# Interface variants of an antibody Fv against a bacterial S4 domain protein

Target, a bacterial RNA-binding S4 domain-containing protein: MMDIPIRDEVIRLGQFLKLANLIDSGSEAKAVIADGSVQVNGEVETRRGRQLRVDDVVTVGGQSARVIAE

Starting Fv, with heavy (HC) and light (LC) chains each numbered sequentially: VH: EVQLVESGGGLVKPGGSLRLSCAASGFTLDKVRSHWVRQTPEKRLEWVATISGVDGSTYFPDSVKGRFTISRDNAKNSLYLQMNSLRAEDTAVYYCARPYYQYVGGVVRLTDVWGQGTTVTVSS VL: DIVMTQTPLSLSVTPGQPASISCKSSQRPKYKTMSAFLNWYLQKPGQSPQLLIYYISNRASGVPDRFSGSGSGTDFTLKISRVEAEDVGVYYCMQRLWGQLTFGGGTKVEIK

The predicted pose of the binder on its target:
């Protein structure tokens, strides 16, 4: 599992997927979220704008990343 | 214990119709995609239908498109396959299947759930 | 349409020896996440298919570590480091693209 530091208190799911290198582009973020292939804390998340905070875990394609403080 | 159980298979003449049911227990069908997959007498696995857990969108291969429909009843925790205009090549064992995600220690693990299958025979 | 080509069609293995099964996709998915949607299944005699490997290389729960998956792009491999009697059956690869599933033709594994 990768620990990914964020500068602010929150980050949106679509931005985090790219920051964590789980996707290559914003088009991919929209597509895989709509496919139901992204989980936040083990539950499918359907909103690209879902706000993530420290200790949230995002999973896609068998890879996981955790939000940590910078 | 998580389980899928198919029912509704049988013998049907070409041009006939049949409705398969798939009852889920130990988990709910919502938010996660579900599939029908058939196994031919030659033992090939063929995808037949998908329903999205996210928005209920449906997907079909060209071989069954327009003849088959898939639906989900969340209140009954069940998946259905309506098969119309049946042909001899639709003869197969029909499985329902879906992913089952478990979240343990911050890690998502995937296990598939498959039913035991129900046999459809299309013959004159 | 994606076609998944599996080789060999059958494999006869002495117990304790390795086995390797190849799966090739006719096209590469557009998105990096979709390239990872490659699974391997085992169907033991008289049973439904069961998941062995998901997302190319992750073992499903309860699958022994003698099973391993690898690959990228369009070429994928399932390896069994030491074949045991309980490993007999038909092995299938499957690639998912959105709601579409595409299975390989299967590889029958037997003990000789």
């Amino acid at each position: 599992m990768m620990d990914i530091p964020i500068r602010d208190e929150v980050i949106r799911l679509g931005q985090f997927l790219k920051l964590a290198n789980l996707i290559d582009s914003g088009s991919e973020a929209k597509a895989v979220i709509a496919d139901g292939s992204v989980q936040v804390n083990g539950e499918v998340e359907t909103r690209r704008g879902r706000q993530l905070r420290v200790d949230d875990v995002v999973t896609v394609g068998g890879q996981s990343a955790r939000v940590i403080a910078e | 214990e998580v389980q899928l159980v198919e029912s509704g298979g049988g013998l049907v003449k070409p041009g006939g119709s049949l409705r398969l049911s798939c009852a889920a227990s130990g988990f709910t069908l919502d938010k996660v995609r579900s599939h029908w997959v058939r196994q031919t007498p030659e033992k090939r696995l063929e995808w037949v239908a998908t329903i999205s857990g996210v928005d209920g969108s449906t997907y079909f291969p060209d071989s069954v498109k327009g003849r088959f429909t898939i639906s989900r009843d969340n209140a009954k925790n069940s998946l259905y396959l309506q098969m119309n205009s049946l042909r001899a090549e639709d003869t197969a064992v029909y499985y329902c299947a879906r992913p089952y995600y478990q979240y343990v220690g911050g890690v998502v693990r995937l296990t598939d759930v498959w039913g035991q299958g129900t046999t459809v025979t299309v013959s004159s | 349409d994606i076609v998944m080509t599996q080789t060999p069609l059958s494999l006869s293995v002495t117990p304790g020896q390795p086995a390797s099964i190849s799966c090739k996709s006719s096209q590469r998915p557009k998105y990096k996440t979709m390239s990872a949607f490659l699974n391997w299944y085992l169907q033991k005699p008289g049973q439904s298919p069961q998941l062995l490997i998901y997302y190319i290389s992750n073992r499903a729960s309860g699958v022994p570590d003698r099973f391993s998956g690898s690959g990228s792009g369009t070429d994928f491999t399932l390896k069994i480091s030491r074949v045991e009697a309980e490993d007999v059956g038909v092995y299938y690869c499957m690639q998912r693209l959105w709601g579409q599933l595409t299975f390989g033709g299967g590889t029958k594994v037997e003990i000789k």

All structures and outcomes were computed predictions about the binding interface, not measurements.

## 1. LC position 36

The first candidate swapped A to R at LC position 36, where alanine had no consistent target contact. Predicted affinity increased greatly, and the swap was kept. Arginine hydrogen-bonded to the backbone of target G61, its length probably bridging a gap that alanine could not.

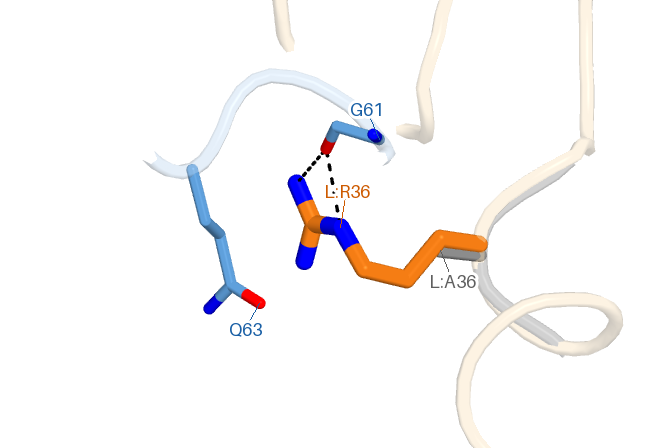
LC A to R at position 36 with target G61 and Q63, showing the old side chain in gray, the new in orange and target residues in blue. The close-ups each come from a single predicted structure, whose polar contacts are dashed; the text goes by what most predictions agree on, which may be fewer bonds.

## 2. LC positions 32 and 55

This candidate combined K to T at LC position 32 with Y to L at LC position 55. The lysine had a salt bridge to target D24, hydrogen bonds to N21 and E28, and contact with I23; the tyrosine covered target G61 and G62. The pair was predicted to be very damaging and was dropped. No reliable binding pose emerged, and neither swap could be blamed alone.

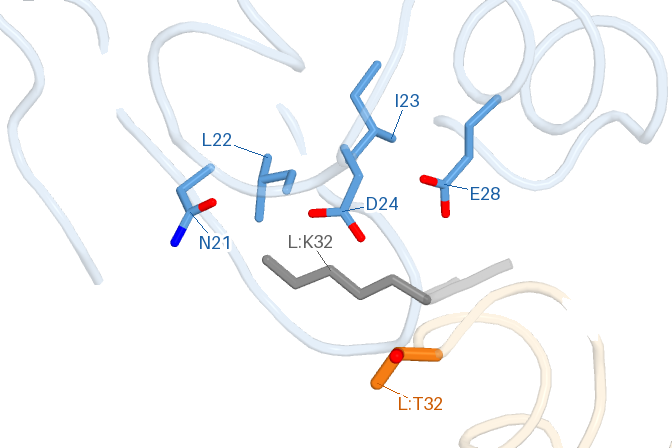
LC K to T at position 32, overlaid on the earlier pose, with target N21, L22, I23, D24 and E28.

## 3. HC position 108

V to H at HC position 108 replaced a valine resting against target T59. Predicted affinity decreased, so valine stayed. Histidine hydrogen-bonded to target Q39, T59 and the G42 backbone, but these bonds may not have repaid the cost of burying a larger, polar group.

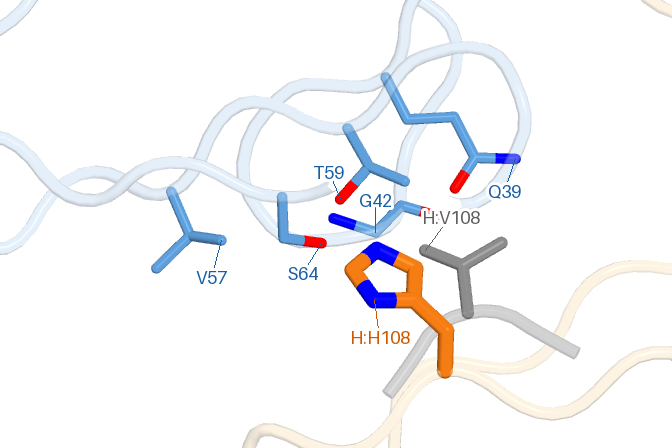
HC V to H at position 108, with target Q39, G42 and T59.

## 4. LC position 96

R to A at LC position 96 replaced an arginine that formed a salt bridge with target D35 and a hydrogen bond with S37. The modelled interaction got much weaker, and arginine was retained. The candidate could not be placed with confidence, plausibly because alanine can supply neither polar interaction.

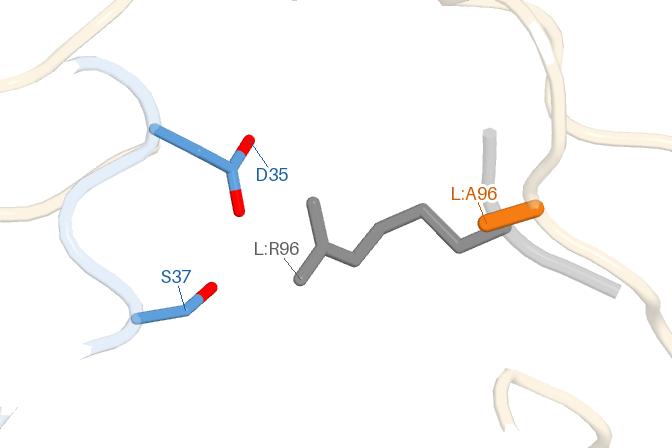
LC R to A at position 96, overlaid on the earlier pose, with target D35 and S37.

## 5. LC positions 32 and 55

The swaps were K to P at LC position 32, which engaged target N21, I23, D24 and E28, and Y to P at LC position 55, which lay over target G61 and G62. They were expected to reduce affinity sharply and were discarded. The pose was uncertain. Besides removing these side chains, proline may have distorted the loops.

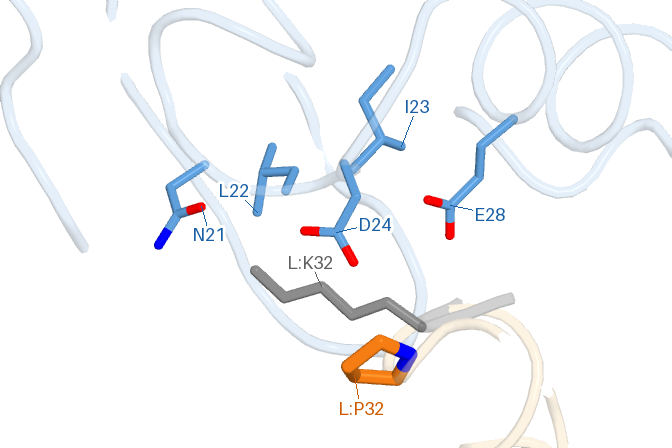
LC K to P at position 32, overlaid on the earlier pose, with target N21, L22, I23, D24 and E28.

## 6. HC position 101 and LC position 31

Y to N at HC position 101 accompanied Y to D at LC position 31. The HC tyrosine grazed target Q39 and V44, while the LC tyrosine contacted target S27, E28 and A31. The pair was predicted to weaken binding and was not kept.

Asparagine hydrogen-bonded to target Q39 and HC R33 gained a salt bridge to target D35, but LC R36 lost its bond to target G61. The new aspartate sat near target E28, so charge repulsion may have contributed.

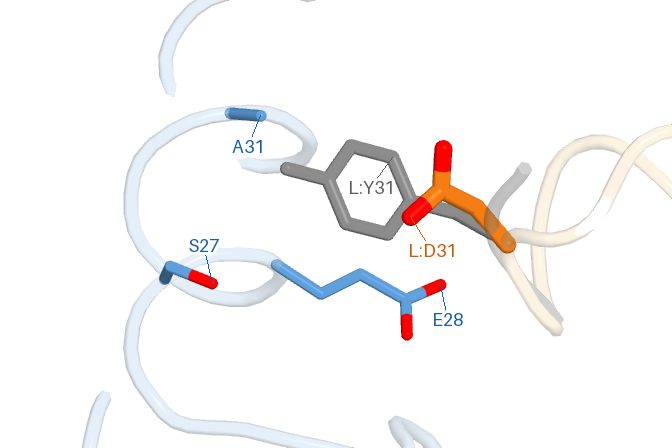
LC Y to D at position 31, with target S27, E28 and A31.

## 7. HC position 108

V to A at HC position 108 shortened the side chain touching target T59. Predicted affinity decreased steeply, and valine again stayed. Alanine made no consistent contact, and HC Y103 traded packing against target N41 for a hydrogen bond to the G42 backbone. Together with the histidine result, this suggested a preference for a medium-sized nonpolar group.

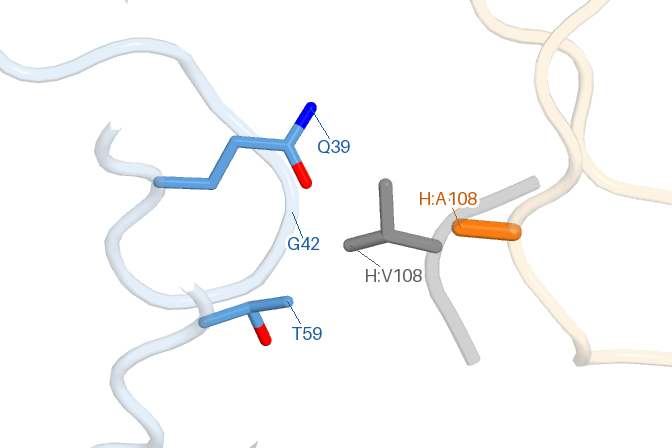
HC V to A at position 108, with target Q39, G42 and T59.

## 8. LC positions 37 and 55

This candidate paired F to K at LC position 37 with Y to L at LC position 55. Phenylalanine lightly contacted target D35, S37 and G61, and tyrosine covered target G61 and G62. The combination was predicted to be highly damaging and was rejected. No dependable pose was available to explain this, although flat rings may suit the exposed glycine backbone.

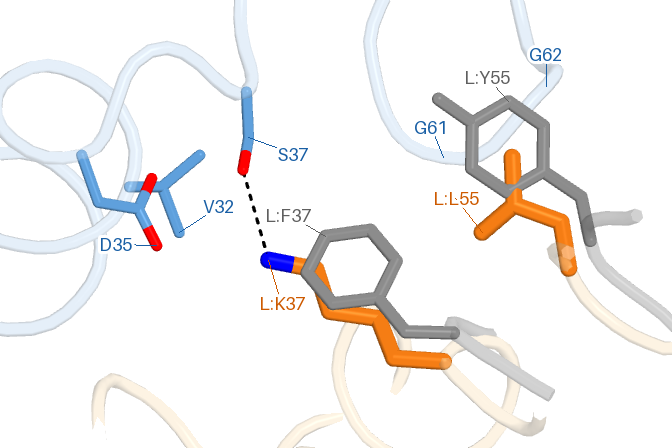
LC F to K at position 37 and Y to L at position 55, with target V32, D35, S37, G61 and G62.

## 9. HC positions 33 and 101

R to K at HC position 33 came with Y to D at HC position 101. Both old residues made marginal contacts, arginine with target D35 and S37 and tyrosine with target Q39 and V44. The modelled interaction got far weaker, and neither swap was kept.

Lysine formed a salt bridge with target D35, and the aspartate's backbone bonded to target Q39. However, HC V54 lost contact with target A34, as did HC Y103 with target N41, possibly outweighing those gains.

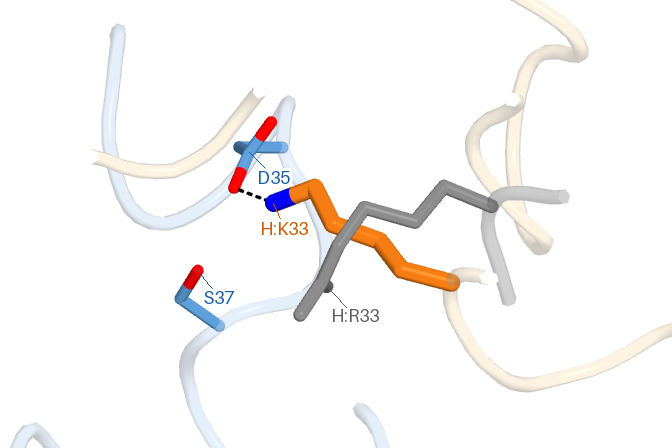
HC R to K at position 33, with target D35 and S37.

## 10. LC position 34

M to F at LC position 34 replaced a methionine with no persistent target contact. The swap was expected to enhance affinity and joined LC R36 in the best design so far. Phenylalanine lay against target A31, V32 and D35, while contact with target A34 passed from HC V54 to LC W98. The rigid ring probably covered this helix face better than flexible methionine.

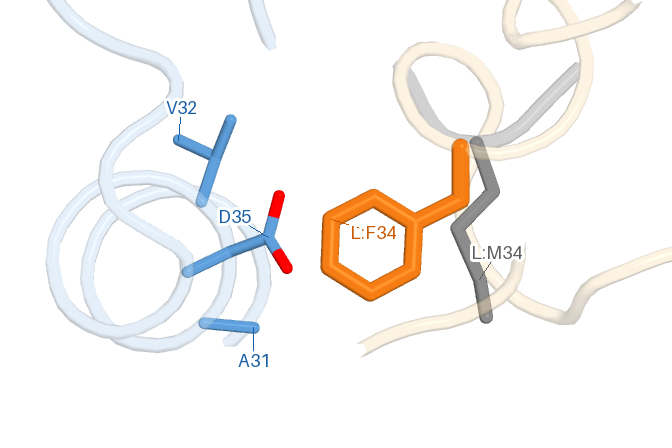
LC M to F at position 34, with target A31, V32 and D35.

## 11. HC position 33 and LC position 98

R to S at HC position 33 was combined with W to P at LC position 98. Arginine had no stable contact, while tryptophan touched target A31, A34 and D35. The pair was predicted to strengthen binding, and both swaps were carried forward.

Serine formed a backbone-to-backbone hydrogen bond with target D35, and proline touched only target A31. HC K31 gained contact with target T46, and HC V32 with target G36 and V44. Smaller residues may have let that HC loop approach more closely, but the contribution of each swap was unresolved.

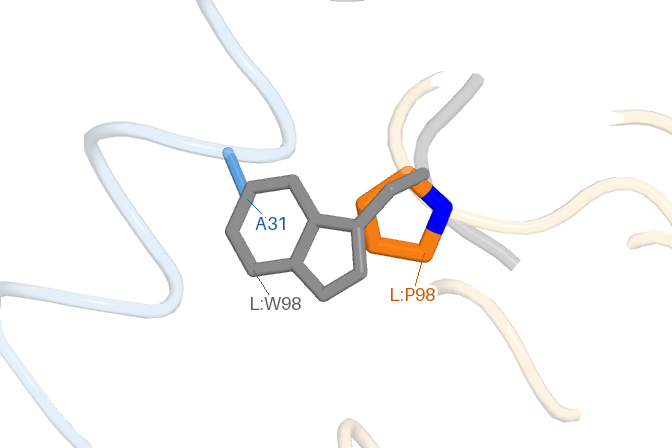
LC W to P at position 98, with the old binder overlaid on the new pose beside target A31.

## 12. LC position 33

T to V at LC position 33 replaced a threonine that hydrogen-bonded to target E28 through both side chain and backbone and touched target V60. Predicted affinity decreased greatly, so threonine stayed.

Valine kept the backbone bond and contacted target I23, E28 and V32, but the side-chain bond disappeared, as did the bond from HC S33 to target D35. Because valine and threonine have similar shapes, the missing hydroxyl was the likely cause.

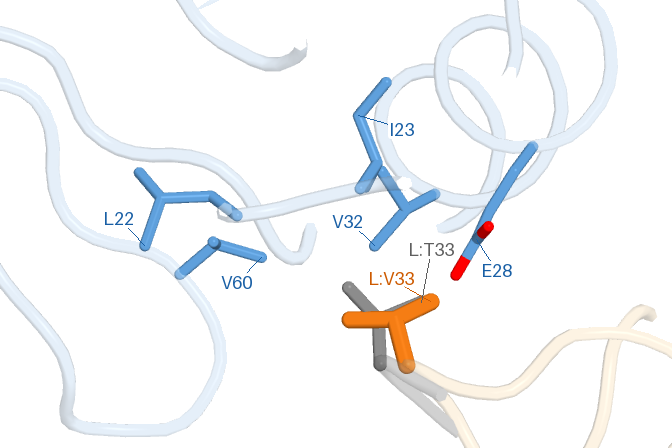
LC T to V at position 33, with target L22, I23, E28, V32 and V60.

## 13. HC position 108 and LC position 34

The swaps were V to T at HC position 108, which touched target Q39 and T59, and F to W at LC position 34, which touched target A31, V32 and D35. They were predicted to weaken binding substantially and were dropped.

Threonine lost contact with target T59. Tryptophan kept phenylalanine's partners, but LC P98 separated from target A31. Added polarity at the first site or bulk at the second could have been responsible.

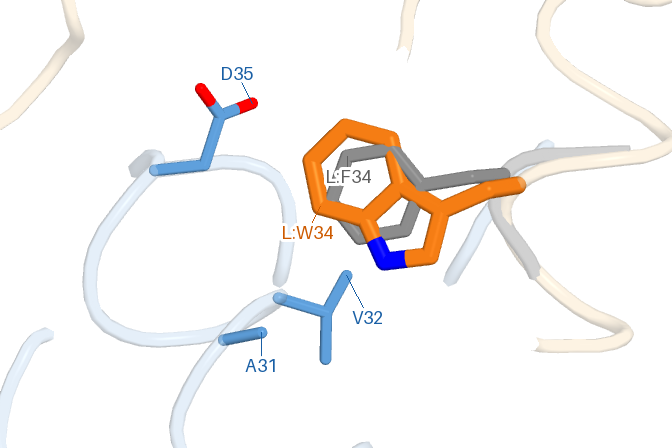
LC F to W at position 34, with target A31, V32 and D35.

## 14. HC position 54 and LC position 37

V to Y at HC position 54 accompanied F to W at LC position 37. Valine contacted target A34 and T46, and phenylalanine target S37 and G61. The candidate was expected to reduce affinity markedly and was set aside. Both larger residues kept those partners, but other contacts vanished, including the hydrogen bond from LC Y31 to target S27. Extra bulk may have shifted the fit.

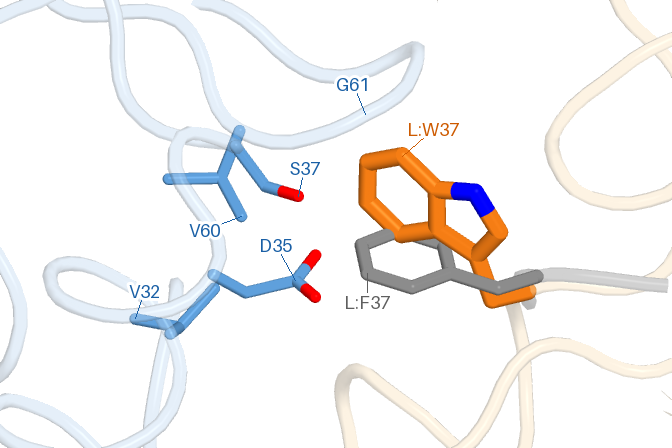
LC F to W at position 37, with target V32, D35, S37, V60 and G61.

## 15. HC position 33 and LC position 34

This candidate joined S to Y at HC position 33 with F to M at LC position 34. Serine's backbone bonded to target D35, and phenylalanine covered target A31, V32 and D35. The modelled interaction got much weaker, leaving the best design so far unchanged.

Methionine retained the ring's partners. Tyrosine pressed against target A34 and D35 without the backbone bond, and HC S52 and V54 lost their hold on target A34. Crowding may have compounded the reversal of the swap from candidate 10.

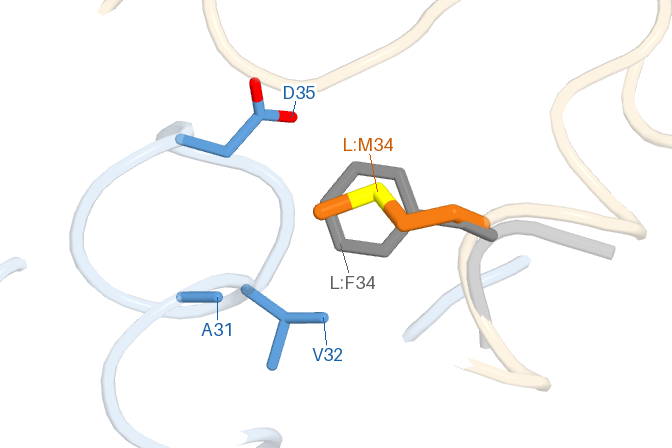
LC F to M at position 34, with target A31, V32 and D35.

## 16. HC position 54 and LC position 34

V to F at HC position 54 was paired with F to V at LC position 34. The old valine touched target A34 and T46, and the old phenylalanine target A31, V32 and D35. The pair was predicted to be severely damaging and was rejected. The pose was unresolved, so contacts could not explain the result.

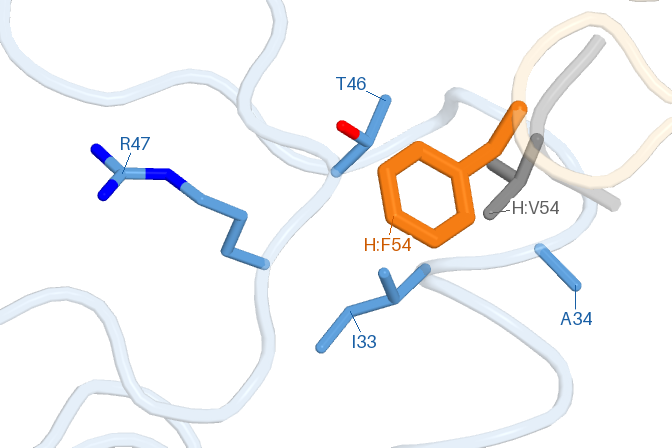
HC V to F at position 54, overlaid on the earlier pose, with target I33, A34, T46 and R47.

## Final design and predicted preferences

Candidate 11 was the best overall: VH: EVQLVESGGGLVKPGGSLRLSCAASGFTLDKVSSHWVRQTPEKRLEWVATISGVDGSTYFPDSVKGRFTISRDNAKNSLYLQMNSLRAEDTAVYYCARPYYQYVGGVVRLTDVWGQGTTVTVSS VL: DIVMTQTPLSLSVTPGQPASISCKSSQRPKYKTFSRFLNWYLQKPGQSPQLLIYYISNRASGVPDRFSGSGSGTDFTLKISRVEAEDVGVYYCMQRLPGQLTFGGGTKVEIK

Its predicted affinity was far above that of the starting design. It carried R to S at HC position 33 and, in the LC, M to F at position 34, A to R at position 36 and W to P at position 98.

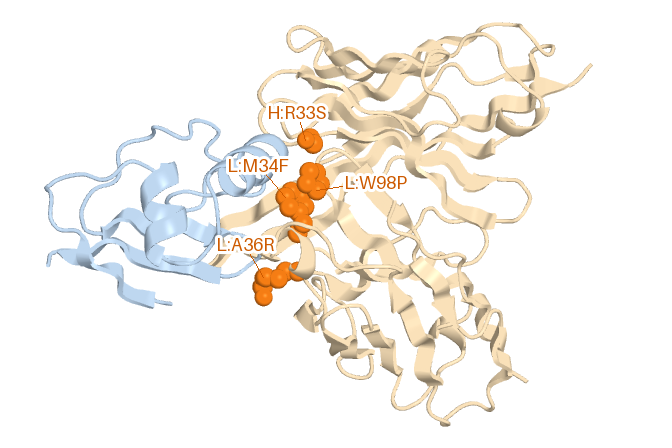
The final complex, with the target in pale blue, the binder in pale orange and side chains that differ from the start as orange spheres.

The predictions favored polar partners for the target's acidic residues: LC R96 for D35, the hydroxyl of LC T33 for E28 and, judging only from paired swaps, LC K32 for D24. They also favored a long hydrogen-bond donor, LC R36, reaching the backbone of target G61.

Preferred packing came from LC F34 on the target helix and the compact, nonpolar HC V108 against target T59. Paired swaps gave less direct support for aromatic LC Y31, F37 and Y55, and for modestly sized HC S33, HC V54 and LC P98.

The predictions argued against removing these polar anchors or making HC position 108 smaller or more polar. More tentatively, they disfavored negative charge near target E28 and extra bulk at sites already in contact. New hydrogen bonds or salt bridges did not by themselves ensure higher predicted affinity.